# Designing a minibinder for a Streptomyces NUDIX hydrolase

The target is a NUDIX hydrolase from Streptomyces.

Target sequence: MNEQLQRLASYGLACRDGNILMARIGPSSKDDHGKWMLPGGKVEHGEHPRATVIREFKEETGYDITVGPLLDFDAEHRLLTNGTDLHAVFALYEVEITGGTLTPTGHGSVDTCTWHPTPTLTTLPILPPIREMLGRLLPESR

Starting binder: METKAEKLLRALEIVVMDKNSPYALQARVYYLRIERNPDAATDEMVEFAEKAAAGDDEAFKVLKKLMR

Predicted complex (target, then binder):
């Protein structure tokens, strides 16, 4: 039962008025249901990762965006509960909202999107690779 | 003598380092933009970044408009 799955995904960090836009993983994911991540998703065959985040942001949040710099690049390798041997690679881009209104549709694996005040992120159950990338953007404040 | 970009980066770093600032992540993003393109820095950006570093959250909102 060791099906191997390699996946490239792109995510967008949108900051507005001290908040960031987060997406919650829906019940279709047994391993990650209820964890928070950033809007984004799987890079399709032939698609540039920057185009992916534009498409996924519109689908998941209703927002139109422009894509800024690549902020981070990371990966995880784990065995999922269903036996899938997952190797996921993540690209994280800065994004700017240029239009639209927040219309969370529950599209794909995401069941909601909400703006979260940045200081409250420490209390959210964030998907570990997303938490690691966000933590690297902010210096440790010990 | 410190350049506009150097002043801007220093002010942005203060906001990034402020554990209680709601703008720390966005300040980090602006820092990376200016670091990559220092010539984009303007005197007006420096003015509002320095006010934001001093705790003026409304100044950060002005900076955001300038950084677009």
């Amino acid at each position: 039962m060791n099906e191997q799955l390699q996946r490239l995904a792109s995510y967008g960090l949108a900051c507005r008025d001290g908040n960031i836009l987060m997406a919650r993983i829906g019940p279709s994911s047994k391993d990650d249901h209820g964890k928070w991540m950033l809007p984004g998703g799987k890079v399709e065959h032939g698609e540039h990762p920057r185009a992916t985040v534009i498409r996924e942001f519109k689908e998941e949040t209703g927002y139109d965006i422009t894509v800024g710099p690549l902020l981070d690049f990371d990966a995880e390798h784990r065995l999922l509960t269903n036996g899938t041997d997952l190797h996921a690679v993540f690209a994280l881009y800065e994004v700017e909202i240029t239009g639209g209104t927040l219309t969370p549709t529950g599209h794909g694996s995401v069941d909601t999107c909400t703006w979260h005040p940045t200081p409250t992120l420490t209390t959210l159950p964030i998907l570990p690779p997303i938490r690691e990338m966000l933590g690297r953007l902010l210096p440790e404040s010990r | 003598m410190e350049t506009k970009a150097e002043k801007l980066l220093r002010a942005l770093e203060i906001v990034v380092m402020d554990k209680n600032s709601p703008y720390a992540l966005q300040a980090r993003v602006y820092y990376l933009r200016i670091e990559r393109n220092p010539d984009a820095a303007t005197d007006e950006m420096v003015e509002f970044a320095e006010k934001a570093a001093a705790g003026d959250d409304e100044a950060f909102k002005v900076l955001k408009k300038l950084m677009r």

All structures and binding effects described here come from computation, and none has been measured.

## 1. Position 23

What happens with serine in place of the binder's Tyr23, in helix 2?

Result: Predicted binding is essentially unchanged, so the starting design remains the reference, the best design so far. Tyrosine rests against the target's loop residues Asp17 and Gly18, while serine makes no lasting contact. New contacts may compensate: binder Pro22 forms a backbone hydrogen bond with target Gly18, and binder Leu25 meets target Cys15.

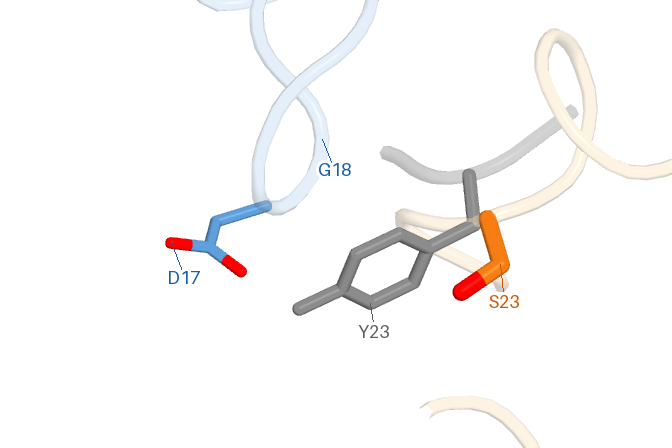
Serine in place of Tyr23 near target Asp17 and Gly18, with the old side chain gray, the new one orange and target residues blue. Here and below, any dashes link polar atoms that lie close in one sampled model; the description keeps to bonds found in a majority of the models.

## 2. Positions 22 and 24

What about lysine in place of the binder's loop residue Pro22, with glycine in place of Ala24 in helix 2?

Result: Predicted binding is improved, and this mutant becomes the reference. Lysine gives up proline's backbone hydrogen bond to target Thr118 but keeps contact with Gly18 and forms a salt bridge with Asp17. Glycine loses most of alanine's contact with target Leu138. The charge pairing is a plausible cause, though neither swap is tested alone.

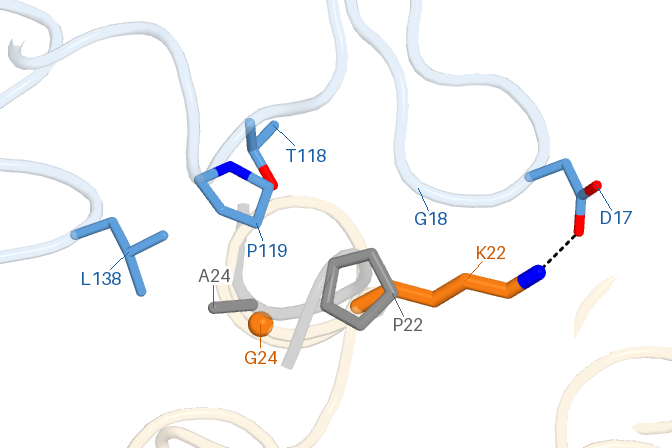
Lysine in place of Pro22 and glycine in place of Ala24, with target Asp17, Gly18, Thr118 and Leu138.

## 3. Positions 23 and 68

How does the binder fare with glutamine in place of Tyr23 and glutamate in place of its terminal Arg68?

Result: The pair is expected to hurt badly. In the reference, Tyr23 hydrogen-bonds to target Asp17, and Arg68 grazes target Glu96. The mutant cannot be placed reliably on the target, so repulsion between the two glutamates is only a guess.

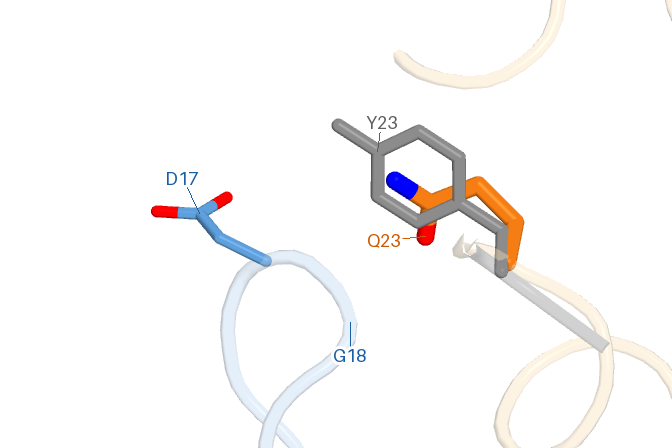
Glutamine in place of Tyr23, with target Asp17 and Gly18.

## 4. Positions 18 and 26

Suppose the binder has serine in place of loop residue Asp18 and methionine in place of Gln26 in helix 2. What follows?

Result: A large predicted loss follows, with no trustworthy model of the complex. Beforehand, Asp18 only brushes target Arg142, and Gln26 lies against Cys15 in a target strand. Removing either the charge or the hydrogen-bonding amide could be responsible.

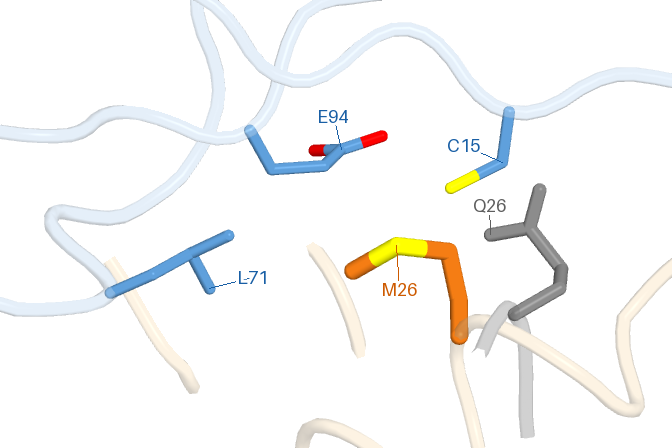
Methionine in place of Gln26, with target Cys15, Leu71 and Glu94.

## 5. Position 26

What does arginine in place of the binder's Gln26 do on its own?

Result: Predicted binding is sharply reduced. Glutamine sits against target Cys15, where a longer, charged side chain may not fit, although the mutant's placement is too uncertain to show this.

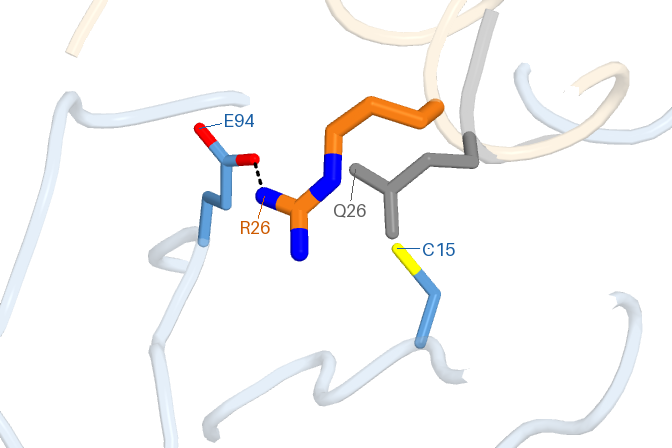
Arginine in place of Gln26, with target Cys15 and Glu94.

## 6. Position 19

Does arginine in place of Lys19, in the binder's loop, make a difference?

Result: The predicted effect is about neutral, and the swap is not kept. Both side chains touch the target's terminal Arg142 and hydrogen-bond to its backbone. Arginine adds a bond to the backbone of target Ser141, perhaps worth little on a potentially mobile tail.

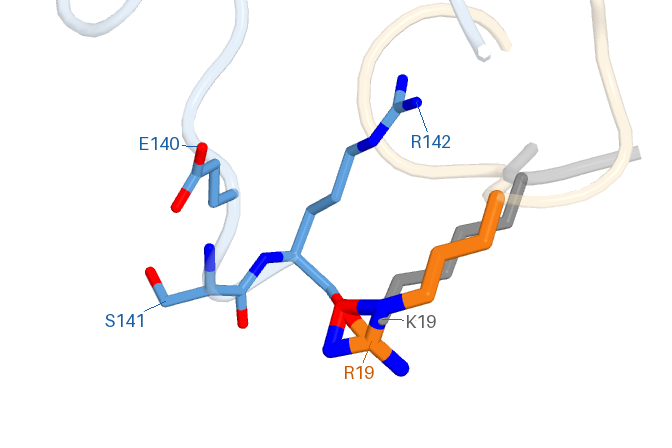
Arginine in place of Lys19, with target Glu140, Ser141 and Arg142.

## 7. Positions 16 and 17

In the binder's helix 1, what comes of tyrosine in place of Val16 and glutamate in place of Met17?

Result: The predicted effect is strongly negative. Both original residues meet target Arg142, valine through a backbone hydrogen bond and methionine through packing. Glutamate might seem a natural partner for arginine, but no dependable complex emerges, and neither swap can be blamed alone.

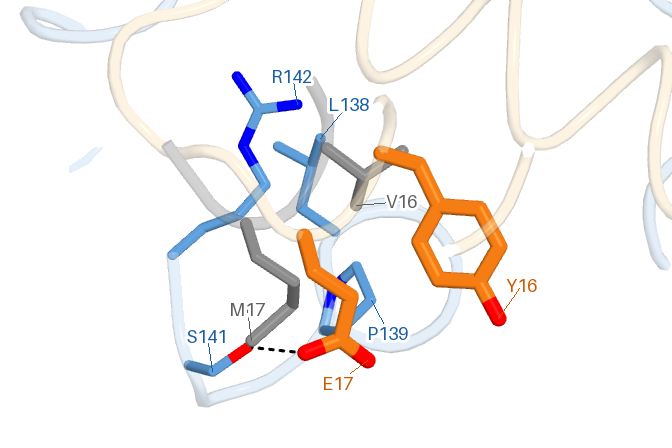
Tyrosine in place of Val16 and glutamate in place of Met17, with target Leu138, Pro139, Ser141 and Arg142.

## 8. Positions 29 and 33

How about isoleucine in place of Val29 and lysine in place of Arg33, both in the binder's helix 2?

Result: Together they are expected to help, and both enter the reference. Isoleucine keeps valine's contact with target Glu94 and also reaches Leu71. Lysine preserves the salt bridge to target Glu94 and adds contact with Pro69. Fuller coverage of these nonpolar strand residues may explain the gain.

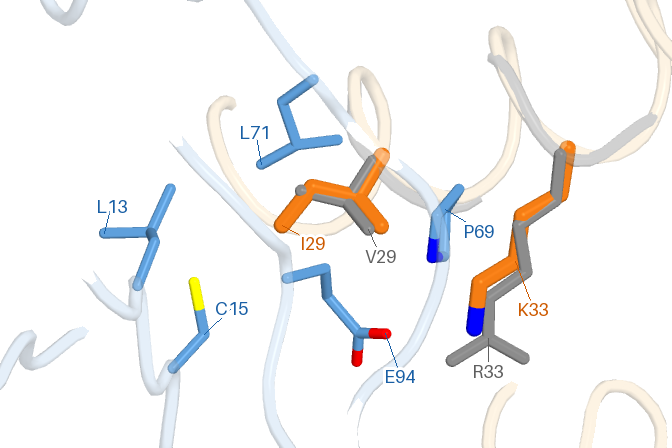
Isoleucine in place of Val29 and lysine in place of Arg33, with target Pro69, Leu71 and Glu94.

## 9. Positions 25 and 29

What if the same helix carries proline in place of Leu25 and methionine in place of Ile29?

Result: The predicted loss is large, leaving the binder's position unresolved. In the reference, Leu25 nestles against target Thr118, Leu137 and Leu138, while Ile29 covers target Leu71 and Glu94. Proline probably removes packing and distorts the helix, though the flexible methionine may contribute.

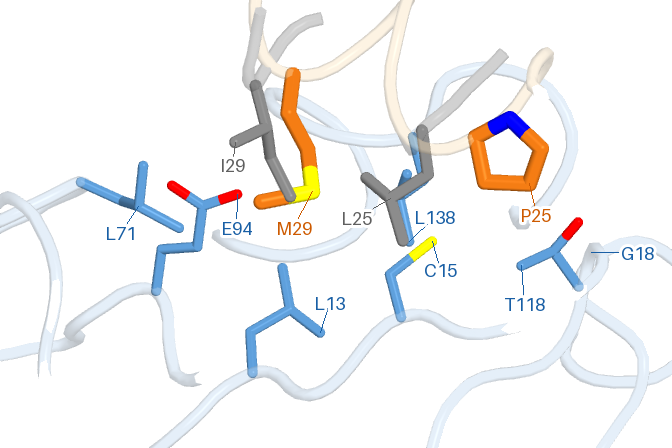
Proline in place of Leu25 and methionine in place of Ile29, with target Leu71, Glu94, Thr118 and Leu138.

## 10. Position 26

What would you expect from leucine in place of the binder's Gln26?

Result: This swap is expected to hurt greatly, and it yields no reliable arrangement. Glutamine now only skims target Cys15, so its contacts do not explain the loss. Taken with the arginine and methionine mutants, this suggests a site suited to a neutral, polar side chain.

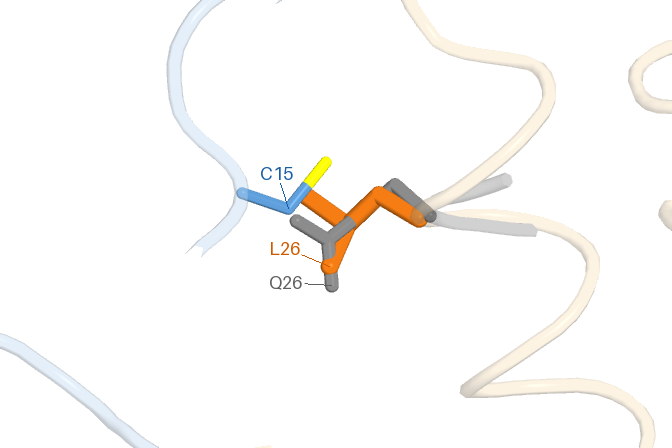
Leucine in place of Gln26, with target Cys15.

## 11. Positions 22, 23 and 29

How does the binder respond to arginine in place of Lys22, leucine in place of Tyr23 and valine in place of Ile29?

Result: Predicted binding is greatly reduced. In the reference, Lys22 forms a salt bridge with target Asp17, Tyr23 lightly touches that residue, and Ile29 meets target Leu71 and Glu94. Charge is conserved, so altered shape may matter, but without a credible structure the cause stays open.

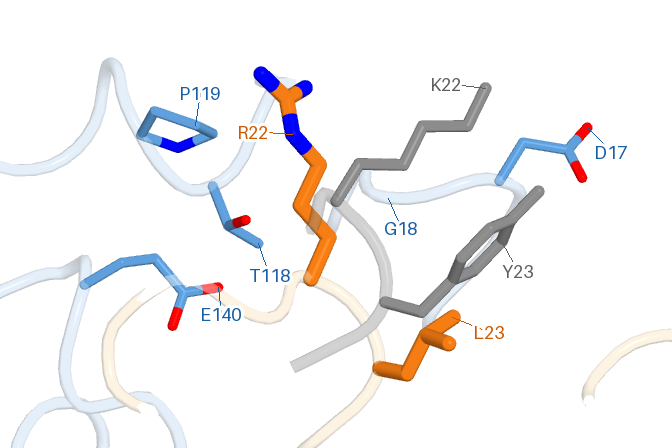
Arginine in place of Lys22 and leucine in place of Tyr23, with target Asp17, Gly18, Thr118 and Pro119.

## 12. Positions 19 and 23

Where do tyrosine in place of Lys19 and histidine in place of Tyr23 leave the binder?

Result: They bring a large predicted loss and an uncertain placement. Lys19 hydrogen-bonds to the backbone of target Arg142 in the reference, while Tyr23 scarcely reaches target Asp17. Losing a flexible positive side chain beside the target's tail may be costly, but histidine cannot be cleared.

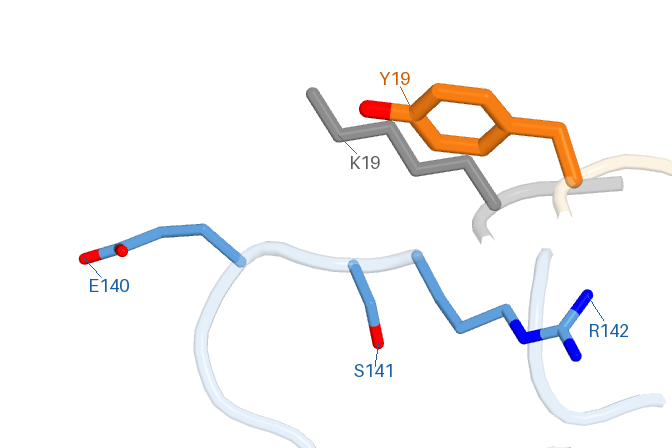
Tyrosine in place of Lys19, with target Glu140, Ser141 and Arg142.

## 13. Positions 28 and 33

What happens in the binder's helix 2 with lysine in place of Arg28 and arginine in place of Lys33?

Result: The predicted effect is negative. Lys28 still touches target Leu137 but lacks arginine's hydrogen bond to its backbone. Arg33 keeps the salt bridge to target Glu94 but leaves Pro69. Binder Lys22 also loses its salt bridge to target Asp17, and any of these losses could matter.

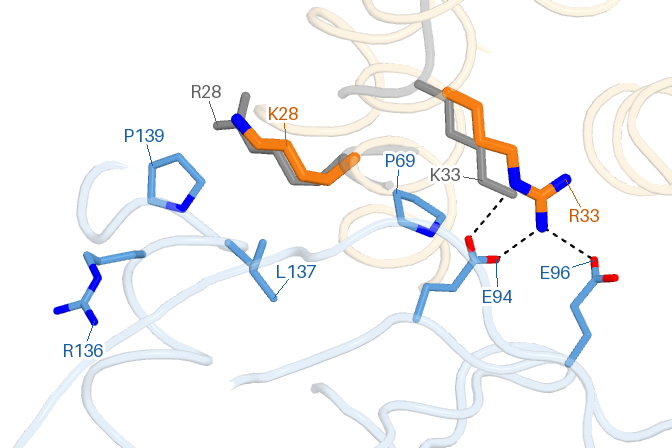
Lysine in place of Arg28 and arginine in place of Lys33, with target Pro69, Glu94 and Leu137.

## 14. Positions 17, 19 and 33

What of a binder with proline in place of Met17, arginine in place of Lys19 and leucine in place of Lys33?

Result: Predicted binding is roughly unchanged, and the reference stands. The binder shifts: positions 17 and 19 release target Arg142, and Lys22 leaves target Asp17 and Gly18. Leucine trades the salt bridge to target Glu94 for nonpolar contact with Leu71, keeping Pro69. Binder Tyr30 now hydrogen-bonds to target Glu94, and binder Leu25 meets target Gly18, so gains and losses apparently balance.

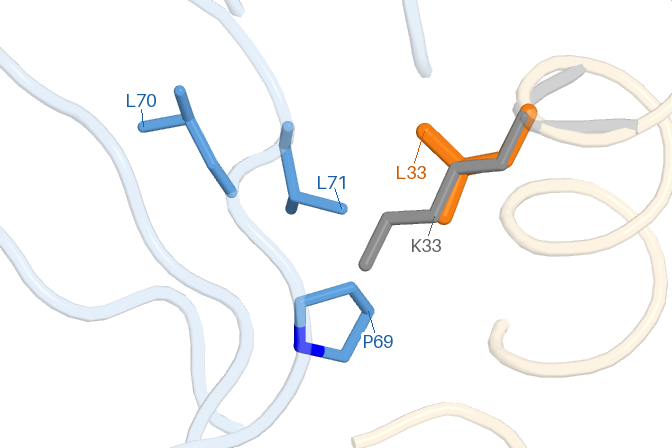
Leucine in place of Lys33, with the old binder overlaid on the new pose beside target Pro69, Leu70 and Leu71.

## 15. Position 64

Does glutamate in place of Lys64, in the binder's helix 4, make a difference?

Result: The predicted gain is large, making this mutant the reference. Lysine has no stable target contact at this stage, whereas glutamate hydrogen-bonds to the backbone of target Asp17. The negative charge may also suit nearby target Arg16. Elsewhere in the binder, Gln26 hydrogen-bonds to the backbone of target Gly18, Lys22 reaches target Pro119 and Lys61 meets target Asp17, although Ile29 loses target Leu71.

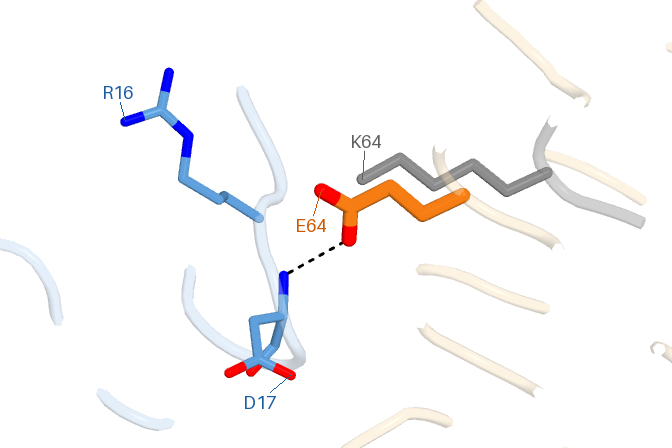
Glutamate in place of Lys64, with target Arg16 and Asp17.

## 16. Positions 19, 33 and 62

How does the binder fare with arginine in place of Lys19, arginine in place of Lys33 and alanine in place of Val62?

Result: Predicted binding is improved, and all three swaps are kept. Arg19 retains target Arg142 and adds a hydrogen bond to the backbone of Glu140. Arg33 gives up target Pro69, but its broad charged group bridges both Glu94 and Glu96. Position 62, in helix 4, has no lasting target contact either way. Binder Ile29 regains target Leu71, while binder Leu25 loses target Cys15. The added polar contacts may explain the gain, but no swap is isolated, and Arg19 alone is neutral in mutant 6.

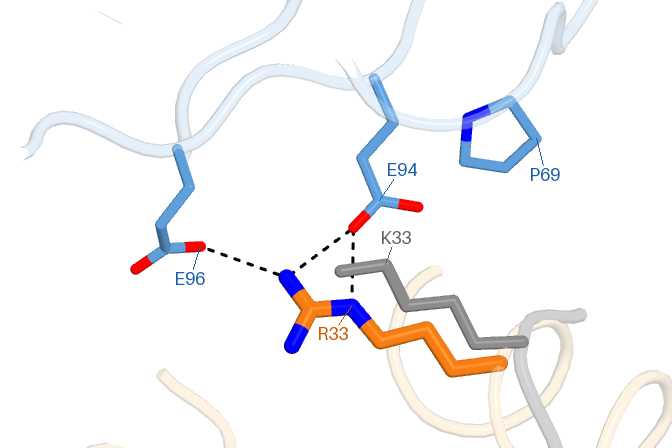
Arginine in place of Lys33, with target Pro69, Glu94 and Glu96.

## What does this target want from a binder?

Mutant 16 is the best design overall, with predicted binding far better than that of the starting binder.

Final binder: METKAEKLLRALEIVVMDRNSKYGLQARIYYLRIERNPDAATDEMVEFAEKAAAGDDEAFKALEKLMR

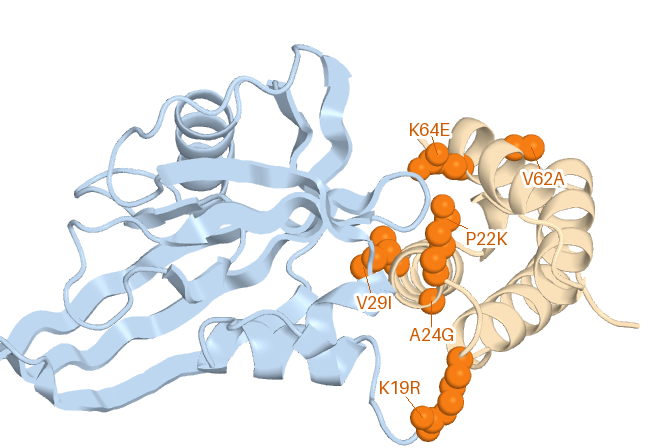
The final complex, with the target pale blue, the binder pale orange and side chains that differ from the start as orange spheres.

The predictions favor an interface built on the binder's helix 2. At its nonpolar center, Leu25 meets target Leu13, Ile20, Leu137 and Leu138, and Ile29 meets target Leu13 and Leu71. The target's stretch from Cys15 to Gly18 takes polar partners: glutamine at binder position 26 and glutamate at 64, both supported by single swaps, along with lysine at 22.

Around this center, the models favor positive side chains at binder position 33, facing target Glu94 and Glu96, and at 19, facing the target's tail. Binder Arg28 supplies a hydrogen bond to the backbone of target Leu137. Whether lysine or arginine does better at 33 appears to depend on the accompanying swaps.

The clearest things to avoid in the binder are arginine or leucine at 26 and lysine at 64. Proline at 25, tyrosine at 16 or 19, and glutamate at 17 are suspect, but appear only in combinations. The same holds for glutamine, leucine and histidine at 23, where serine is predicted to be tolerated.